# Side-chain preferences of an antibody interface on limonene-1,2-epoxide hydrolase

A protein surface that mixes nonpolar side chains with charged groups and exposed backbone poses two problems at once. A binder has to cover the nonpolar area closely, and it has to replace the hydrogen bonds that polar groups lose when water is displaced. The site examined here, formed mainly by helices and loops of bacterial limonene-1,2-epoxide hydrolase, presented such a mixture to an antibody Fv.

Target sequence: MSDSKQQVLDFIEAWNRLDYDAIYAAMADDIFYHNIPMEPCVGIDAVRAFFEGSGMGSDGAEWIVHHIVAEGDTVLTERTDKFRINGQWIAIRVMGTFEMREGKIAKWRDYFDLAEFQNQMAAAMGAAAS

Starting design: VH: QVQLVQSGAEVRKPGASTKVSCKASGYTFTESSMHWVRQAPGQGLEWMGIIYPGSGYTTYAQKLQGRVTMTRDTSTSTVYMELSSLRSEDTAVYYCARLLLVYTDSSNNKDYWGQGTLVTVSS VL: QSVLTQPSSVSGTPGQRVTISCSGSSSNIENYLVNWYQQLPGTAPKLLIYGNSIRASGVPDRFSGSKSGTSASLAISGLQSEDEADYYCAAIHAFLSAIVFGGGTKLTVL

Structure prediction before any mutation:
């Protein structure tokens, strides 16, 4: 298993623990993070702010890797990312790419259906907030 | 230089529809979302919704769901906001805006707003 | 929909420091991002602060934003006559791309 592949697997496991110190430590200071349907976040401070405004208070995560392949420092994943929001699990099917640099994530792009994600998020928030 | 230029003021009767345009220039149209925000005379700002011009995907404020439709034409770099079943309380200045949520540490971290379009609903 | 509460008006004299509050809840301010906008008479709004405390490009450092618990605050030090405007807080839900504005505060410079 390549170092880059294992580094991405470790990063995903940090998400499964909601270990935000480990999550941010895995990222380069100048990281390019792009949820492809949306605008990119550039730089670690932008990523922190995005996660703070996106439900960093979720009470569970289960990111499931179906396939992972690496070529050099490029890692490709097929995942189902599950989050627990207000006691409700949502599940997003994602194809993600990672470009590693000196043991850190320099670029992270996630391809997914934005409507699928937002509809589940809104339903989970509406079910609890009624 | 980023510019958002909106269509001109309109007067409509209750029950009619209005469609306001917003032509964008100075950036890659399909790479940034566009918001619509309105402001009734003497009142505060009210968010109406967002369109992602690349996909055409939209999300609307719950209050307006069913009455608002946002579309785009990528060949002219133009977004449209259509509001139907107009009421007198829909009288407002309507803004398109490229808002900043979270961005890079670049020297150009700001938002861009259209000039506003007054839509008056009167009987 | 969540409500963000601002005082309807605030006043100060040139050179003073004034603050504008924005009160909400865990469902808008505490768990999400807060932006601040300035609106001069007859013009479109303009971003002052995003991400709770980050100044937008071209905004003087006498404007500052902060967030604590379910409240946010905009501070203006060294008040100037051109600061007379309406000010809005906004709560940002990043993944839903949704925005809720506060009711606005009219700042008068005496």
């Amino acid at each position: 298993m390549s170092d880059s592949k294992q580094q991405v697997l470790d990063f995903i496991e940090a998400w499964n623990r909601l270990d935000y110190d480990a999550i941010y430590a895995a990222m380069a200071d100048d990281i390019f993070y792009h949820n492809i349907p949306m605008e990119p976040c550039v730089g670690i401070d932008a990523v922190r702010a995005f996660f703070e405004g996106s439900g960093m208070g979720s009470d569970g995560a289960e990111w499931i890797v179906h396939h992972i392949v690496a070529e050099g420092d490029t890692v490709l994943t097929e995942r189902t990312d599950k989050f627990r929001i207000n006691g409700q699990w949502i599940a997003i099917r994602v194809m993600g790419t990672f470009e590693m640099r000196e043991g850190k994530i320099a670029k992270w792009r996630d391809y997914f259906d934005l409507a699928e994600f937002q509809n589940q998020m809104a339903a989970a928030m509406g079910a609890a907030a009624s | 230089q980023v510019q958002l230029v909106q269509s001109g003021a309109e007067v409509r009767k209750p029950g009619a529809s209005t469609k306001v345009s917003c032509k964008a220039s100075g950036y890659t149209f399909t790479e940034s979302s566009m918001h619509w925000v309105r402001q009734a005379p003497g009142q505060g700002l009210e968010w109406m919704g967002i369109i992602y011009p690349g996909s055409g995907y939209t999300t609307y404020a719950q209050k307006l769901q069913g009455r608002v439709t946002m579309t785009r034409d990528t060949s002219t770099s133009t977004v449209y906001m259509e509001l139907s079943s107009l009421r007198s309380e829909d009288t407002a200045v309507y803004y398109c805006a490229r808002l900043l949520l979270v961005y890079t540490d670049s020297s150009n971290n700001k938002d861009y707003w259209g000039q506003g379009t007054l839509v008056t609903v009167s009987s | 929909q969540s409500v963000l509460t601002q005082p309807s008006s605030v006043s100060g004299t040139p050179g003073q420091r004034v603050t504008i509050s924005c009160s909400g809840s865990s469902s808008n301010i505490e768990n999400y991002l807060v932006n601040w906008y300035q609106q001069l008479p007859g013009t479109a709004p303009k971003l002052l602060i995003y991400g709770n405390s980050i100044r937008a490009s071209g905004v003087p450092d006498r404007f500052s934003g902060s967030k604590s618990g379910t409240s946010a605050s905009l501070a203006i030090s060294g008040l100037q006559s051109e600061d007379e405007a309406d000010y809005y807080c906004a709560a940002i839900h990043a993944f839903l791309s949704a925005i809720v504005f506060g009711g606005g505060t009219k700042l008068t410079v005496l």

All structures and outcomes were computed, so the rankings describe predicted interface quality and were never tested by experiment. Binder residues carry the prefix H: or L: for the heavy or light chain, target residues carry none, and numbering is sequential along each chain. Each variant was made from, and compared with, the best design up to that point, called the parent sequence.

In the starting model, the heavy chain met the target loop at M38 and E39 and reached helical residues including F50, L114 and Q118. The light chain lay across the stretches from A49 to S54 and from F117 to M125.

## The E39 loop and the surface around M125

The first variant combined H:S33L+H:T104F+L:L96I. H:S33 had hydrogen-bonded to E39 through both backbone and side chain, H:T104 had grazed V42, and L:L96 had rested against Q118, M121, A122 and M125. The variant ranked far lower than the parent sequence and was discarded. It could not be placed reliably on the target, so no new contacts could be assigned. Loss of the serine hydroxyl or a poorer steric fit may have contributed, but the changes could not be separated.

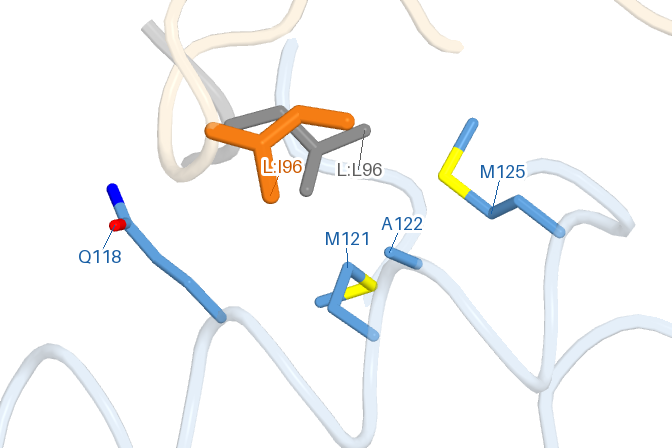
The L:L96I change is shown beside Q118, M121, A122 and M125, with the old side chain in gray, the new one in orange and target residues in blue. Only one of the repeated predictions is pictured each time, with dashes for its possible hydrogen bonds; the text follows the consensus of the predictions, so the two can differ.

H:Y103W+H:D105V altered CDR-H3, where the tyrosine had lain against E39 and hydrogen-bonded to it, while the aspartate had made no persistent contact. This pair outperformed the starting design in silico by a wide margin and became the parent sequence. H:W103 now covered C41 and F50, and H:V105 met V42. Elsewhere, H:S55 gained contact with P37 and a hydrogen bond to its backbone, and L:Y32 reached M125. A larger ring and a nonpolar replacement for a carboxylate probably suited this hydrophobic patch, although neither change was tested alone.

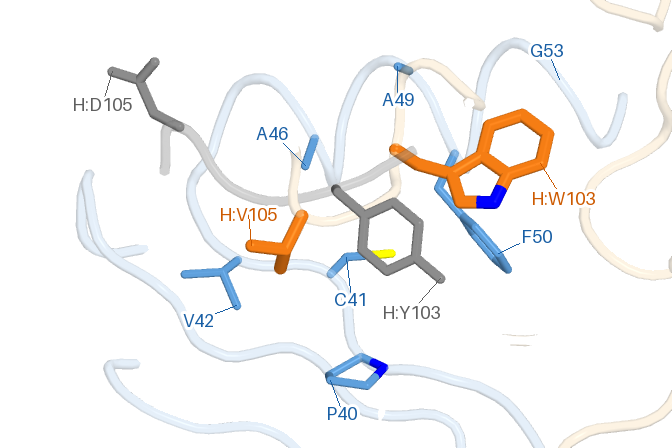
H:Y103W+H:D105V is shown with target residues including C41, V42, A46, A49 and F50.

L:S27D replaced a CDR-L1 serine that had only brushed M125. The ranking was essentially unchanged, and the parent sequence was retained. The aspartate made the same marginal contact, suggesting that this position was exposed enough for a charge to remain solvated.

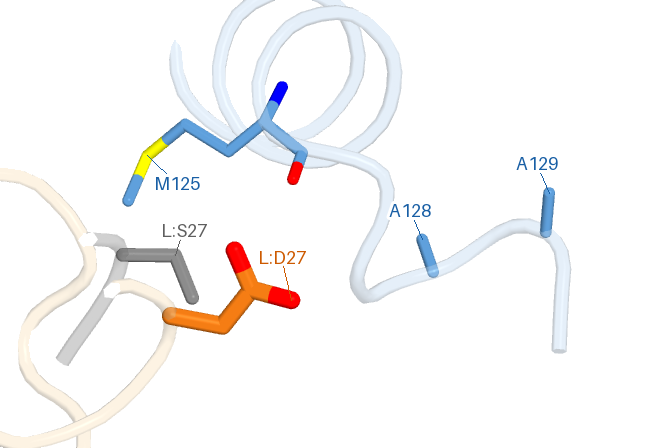
L:S27D is shown near M125, A128 and A129.

## Polar contacts at Q118 and E39

In H:S32H+H:T59L+L:L33E, the original serine had made glancing contact with E39, the threonine had hydrogen-bonded to Q118, and the leucine had lain over G53. The combination was computed to be unfavorable and was not kept. H:H32 remained at the fringe of E39 and L:E33 still met G53, while H:L59 touched Q118 without a hydrogen bond. H:Y52 gained contact with E39, but H:W103 lost C41 and L:L96 lost M125. The missing hydrogen bond and a carboxylate placed against glycine were both plausible costs.

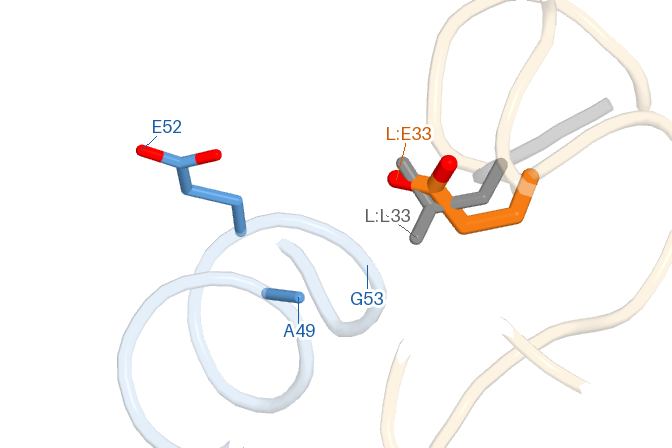
L:L33E is shown alongside A49, E52 and G53.

The single change H:T59M exchanged the same threonine, with its hydrogen bond to Q118, for a longer nonpolar residue. It underperformed severely in silico, so threonine stayed. Methionine made only a packing contact with Q118. Although L:L33 gained E52, H:S33 lost its side-chain bond to E39 and H:S55 lost its hold on P37. A short hydroxyl-bearing residue apparently suited the glutamine amide and may also have helped to seat the neighboring heavy-chain loops.

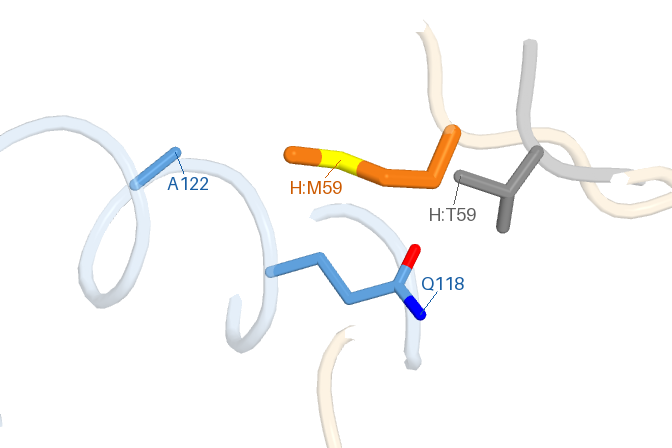
H:T59M is shown with Q118 and A122.

## Aromatic side chains at M38 and F50

H:S33Y+H:Y52W+H:W103V changed the serine bonded to E39, the tyrosine lying against M38 and the tryptophan covering C41 and F50. These changes were expected to hurt greatly and were dropped. The prediction gave no dependable arrangement of the complex. Enlarging two side chains near the target loop could have caused crowding, while valine could have left the tryptophan's space unfilled.

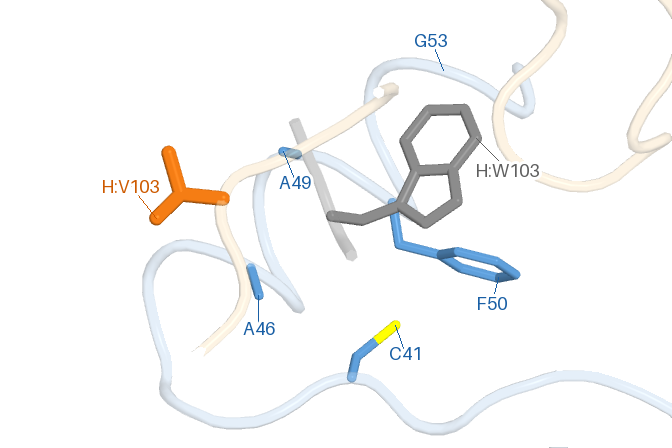
H:W103V is shown near C41, A46, A49, F50 and G53, with the variant superimposed on the pose of the parent sequence.

The next variant was H:V105I+L:F95L+L:L96G. H:V105 had contacted V42, L:F95 had sat among N35, F50, S54, M56, F117 and M121, and L:L96 had covered Q118, M121, A122 and M125. Both light-chain residues had also bonded to Q118 through their backbones. The variant ranked far below the parent sequence, which was retained. Its position on the target was uncertain, but the removal of nonpolar bulk from adjacent CDR-L3 residues offered a likely explanation.

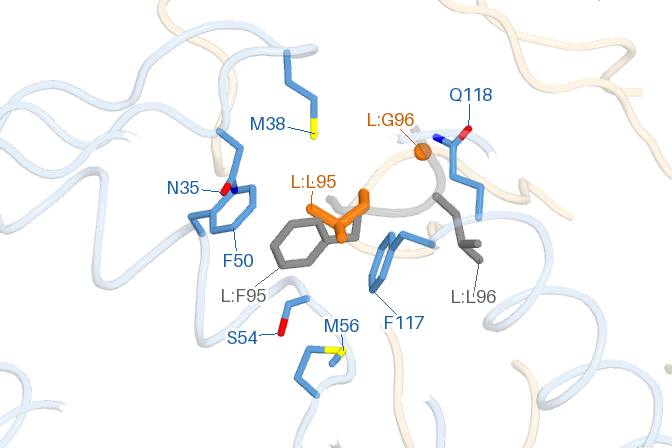
L:F95L+L:L96G is shown among N35, M38, F50, S54, M56, F117 and Q118.

H:Y52I+H:T59L+L:F95Y involved the tyrosine on M38, the threonine bonded to Q118 and the phenylalanine lodged near F50 and F117. The result was computed to be strongly unfavorable, and none of the changes was carried forward. H:I52 only skimmed P37, H:L59 had no lasting contact, and L:Y95 kept just F50, S54 and F117. The contacts of H:S55 with P37 and of L:L33 with G53 also disappeared. A tyrosine hydroxyl may have fitted poorly in largely nonpolar surroundings, although the heavy-chain losses could equally have been responsible.

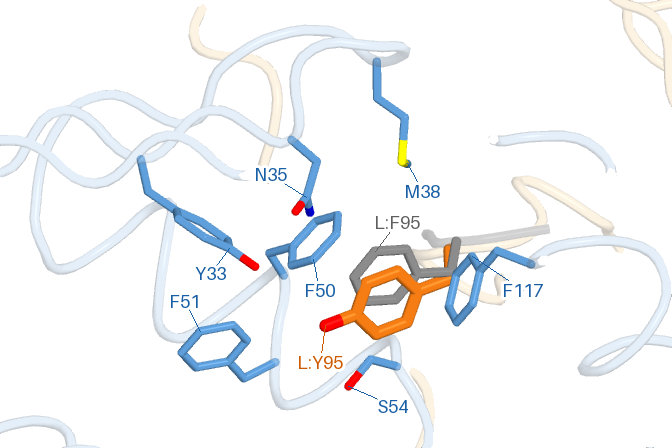
L:F95Y is shown with target residues Y33, N35, M38, F50, F51, S54 and F117.

## The helix end at G53 and the loop around P37

L:L33I replaced the leucine over G53 with its β-branched isomer. The variant ranked higher and became the parent sequence. Isoleucine still contacted G53, and L:F95 lost its contact with N35, so the contacts did not explain the gain.

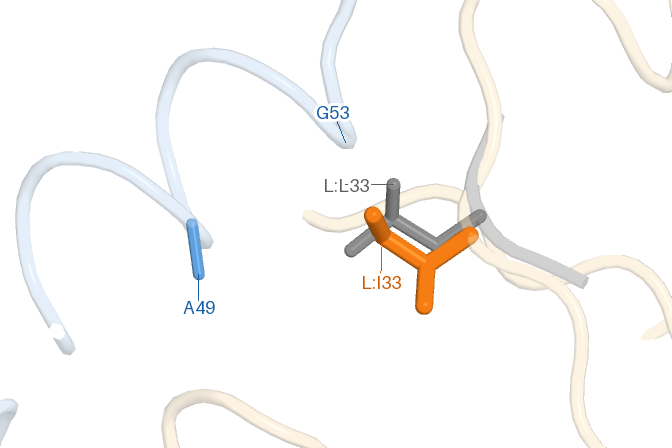
L:L33I is shown beside A49 and G53.

In H:S33K+H:T104L+L:S97K, the outgoing residues had respectively hydrogen-bonded to E39, leaned against E39 and hydrogen-bonded to Q118. The variant fell far short of the parent sequence in silico and was set aside. No trustworthy binding geometry emerged. Lysine can pair with glutamate, but its length may have made it a poor substitute for serine at close range.

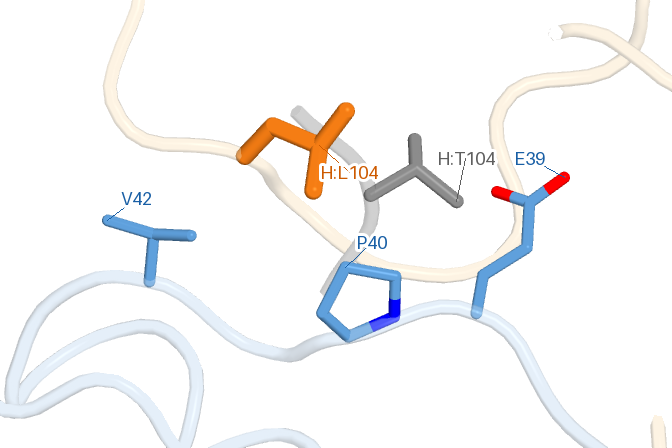
H:T104L is shown with E39, P40 and V42.

H:Y57G+L:S97E replaced a tyrosine that had contacted P37 and L114, together with the serine bonded to Q118. The pair was expected to hurt and was not adopted. H:G57 had no stable partner, and L:E97 lay against M38. New hydrogen bonds joined H:S32 to E39 and H:Y52 to Q118, and H:V102 reached F50. However, H:S33 lost its bonds to E39 and H:Y52 left M38, and the rearranged contacts apparently did not compensate.

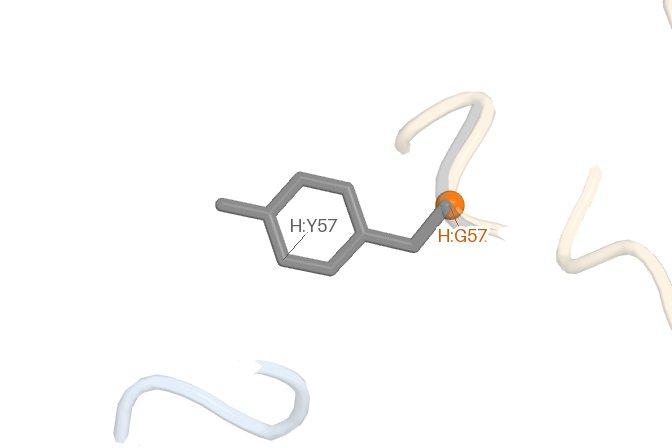
H:Y57G is shown with the earlier binder superimposed on the new pose and no target residue near enough to be drawn.

H:S55T+L:A94L enlarged two small residues. H:S55 had touched P37 and bonded to its backbone, while L:A94 had contacted F50 and S54 and shared a backbone-to-backbone hydrogen bond with G53. The variant ranked much lower, leaving the parent sequence in place. H:T55 only grazed I36 and P37, and L:L94 kept the G53 bond while resting on F50 and G53. L:F95 gained M38 but lost M121, H:T104 lost E39, and L:N31 lost G55. Added bulk at either position may have displaced the surrounding loops.

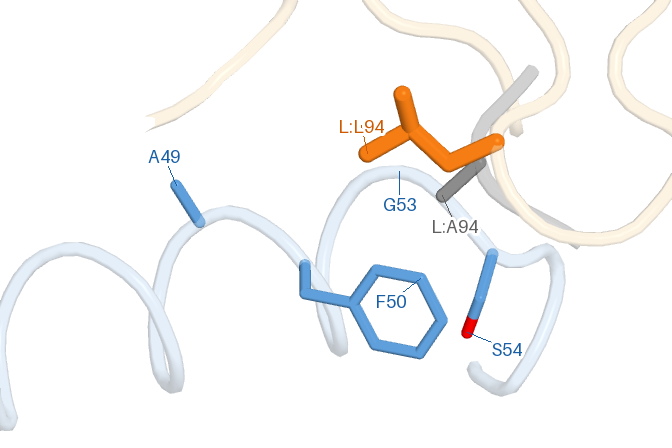
L:A94L is shown against A49, F50, G53 and S54.

H:Y57S+H:V102A+L:A94S changed the tyrosine on P37 and L114, a valine on A49, and the alanine beside F50, G53 and S54. This combination was computed to be favorable and became the parent sequence. H:S57 retained P37, and H:A102 made only light contact with A46 and A49. L:S94 kept the F50 contact and the main-chain bond to G53, and added side-chain hydrogen bonds to the backbones of both. H:Y52 gained contact with E39 as H:T104 lost it. Helix ends often expose unpaired carbonyls, so the hydroxyl of L:S94 was a plausible source of the gain, though its effect was not isolated.

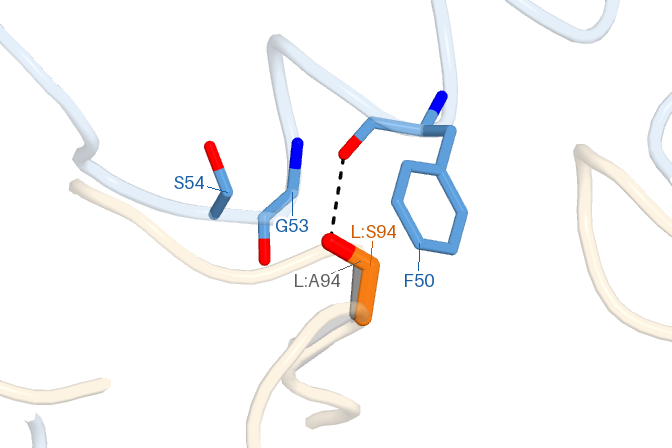
L:A94S is shown with F50, G53 and S54.

## Side chains facing M121, G55 and E39

L:L96G removed the side chain that had spanned Q118, M121, A122 and M125, at a residue whose backbone bonded to Q118. On its own, this change underperformed heavily in silico and was rejected. The complex could no longer be modelled with confidence. Leucine probably supplied important nonpolar coverage of the helix, and glycine may also have loosened CDR-L3.

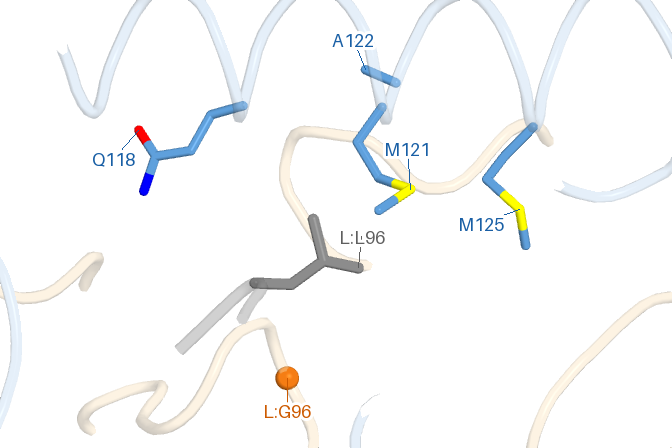
L:L96G is shown facing Q118, M121, A122 and M125.

L:N31V substituted a nonpolar residue for the asparagine lying against G55. It ranked about level with the parent sequence and was not taken forward. Valine preserved the G55 contact, while L:Y32 lost M125. The amide therefore seemed dispensable, with no evident advantage from added hydrophobicity.

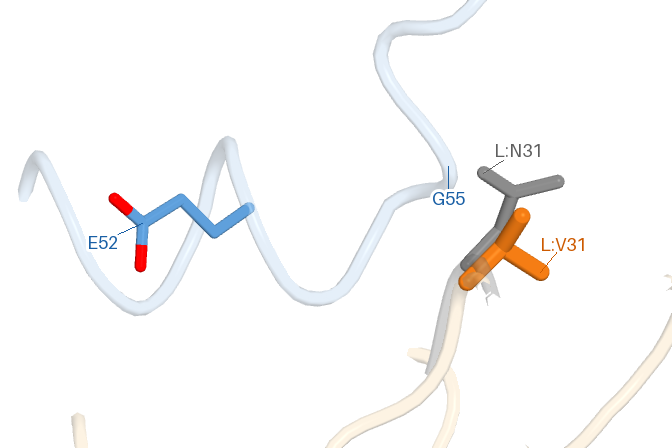
L:N31V is shown near E52 and G55.

H:S33L altered only the serine that had bonded to E39 through backbone and side chain. The variant ranked lower, and serine was retained. Leucine kept the backbone bond and lay against E39, but had no hydroxyl to offer the carboxylate. H:S55 also lost its contact and hydrogen bond with P37, suggesting that the larger residue disturbed the fit along this loop.

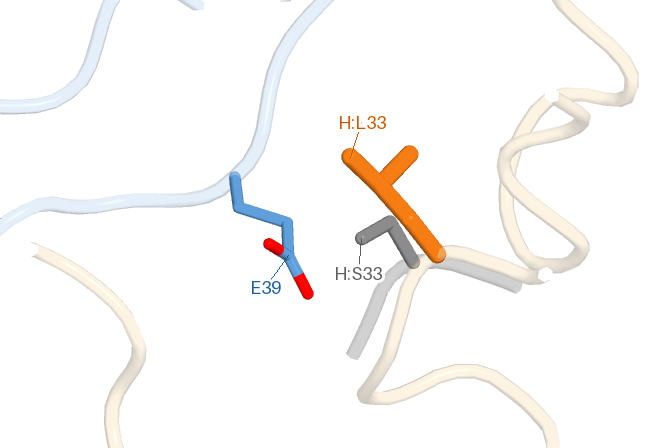
H:S33L is shown beside E39.

## The interface as a whole

The best design carried H:Y57S+H:V102A+H:Y103W+H:D105V+L:L33I+L:A94S. It ranked far higher than the starting design, and its interface was predicted with confidence.

Final design: VH: QVQLVQSGAEVRKPGASTKVSCKASGYTFTESSMHWVRQAPGQGLEWMGIIYPGSGSTTYAQKLQGRVTMTRDTSTSTVYMELSSLRSEDTAVYYCARLLLAWTVSSNNKDYWGQGTLVTVSS VL: QSVLTQPSSVSGTPGQRVTISCSGSSSNIENYIVNWYQQLPGTAPKLLIYGNSIRASGVPDRFSGSKSGTSASLAISGLQSEDEADYYCAAIHSFLSAIVFGGGTKLTVL

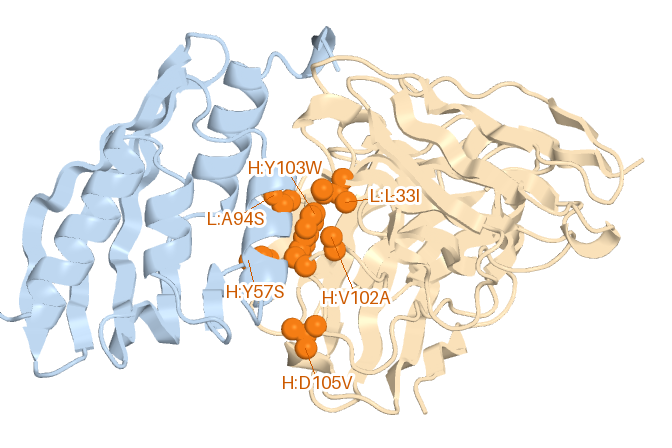
The whole final complex is shown with the target in pale blue, the binder in pale orange and the side chains that differ from the start as orange spheres.

On the nonpolar parts of this target, the predictions favored tryptophan at H:103 over C41, A46, A49 and F50, introduced together with valine at H:105 against V42. They also favored keeping phenylalanine at L:95 among F50, F51, M56, F117 and M121, and leucine at L:96 along the helix from Q118 to M125. Isoleucine was preferred to leucine at L:33.

At the polar groups, the predictions favored short hydroxyl-bearing side chains: H:S33 for E39, H:S55 for the P37 backbone, H:T59 and L:S97 for Q118, and L:S94 for the backbones of F50 and G53. Single changes supported the preferences at H:33, H:59, L:33 and L:96, whereas the others rested on contacts and combined changes. Positions L:27 and L:31 tolerated the substitutions tried, and H:57 and H:102 accepted smaller residues in combination. The models argued most directly against replacing H:S33 or H:T59 with larger nonpolar residues and against removing the side chain of L:L96, and more tentatively against adding bulk or charge at the other small residues that hydrogen-bonded to the target.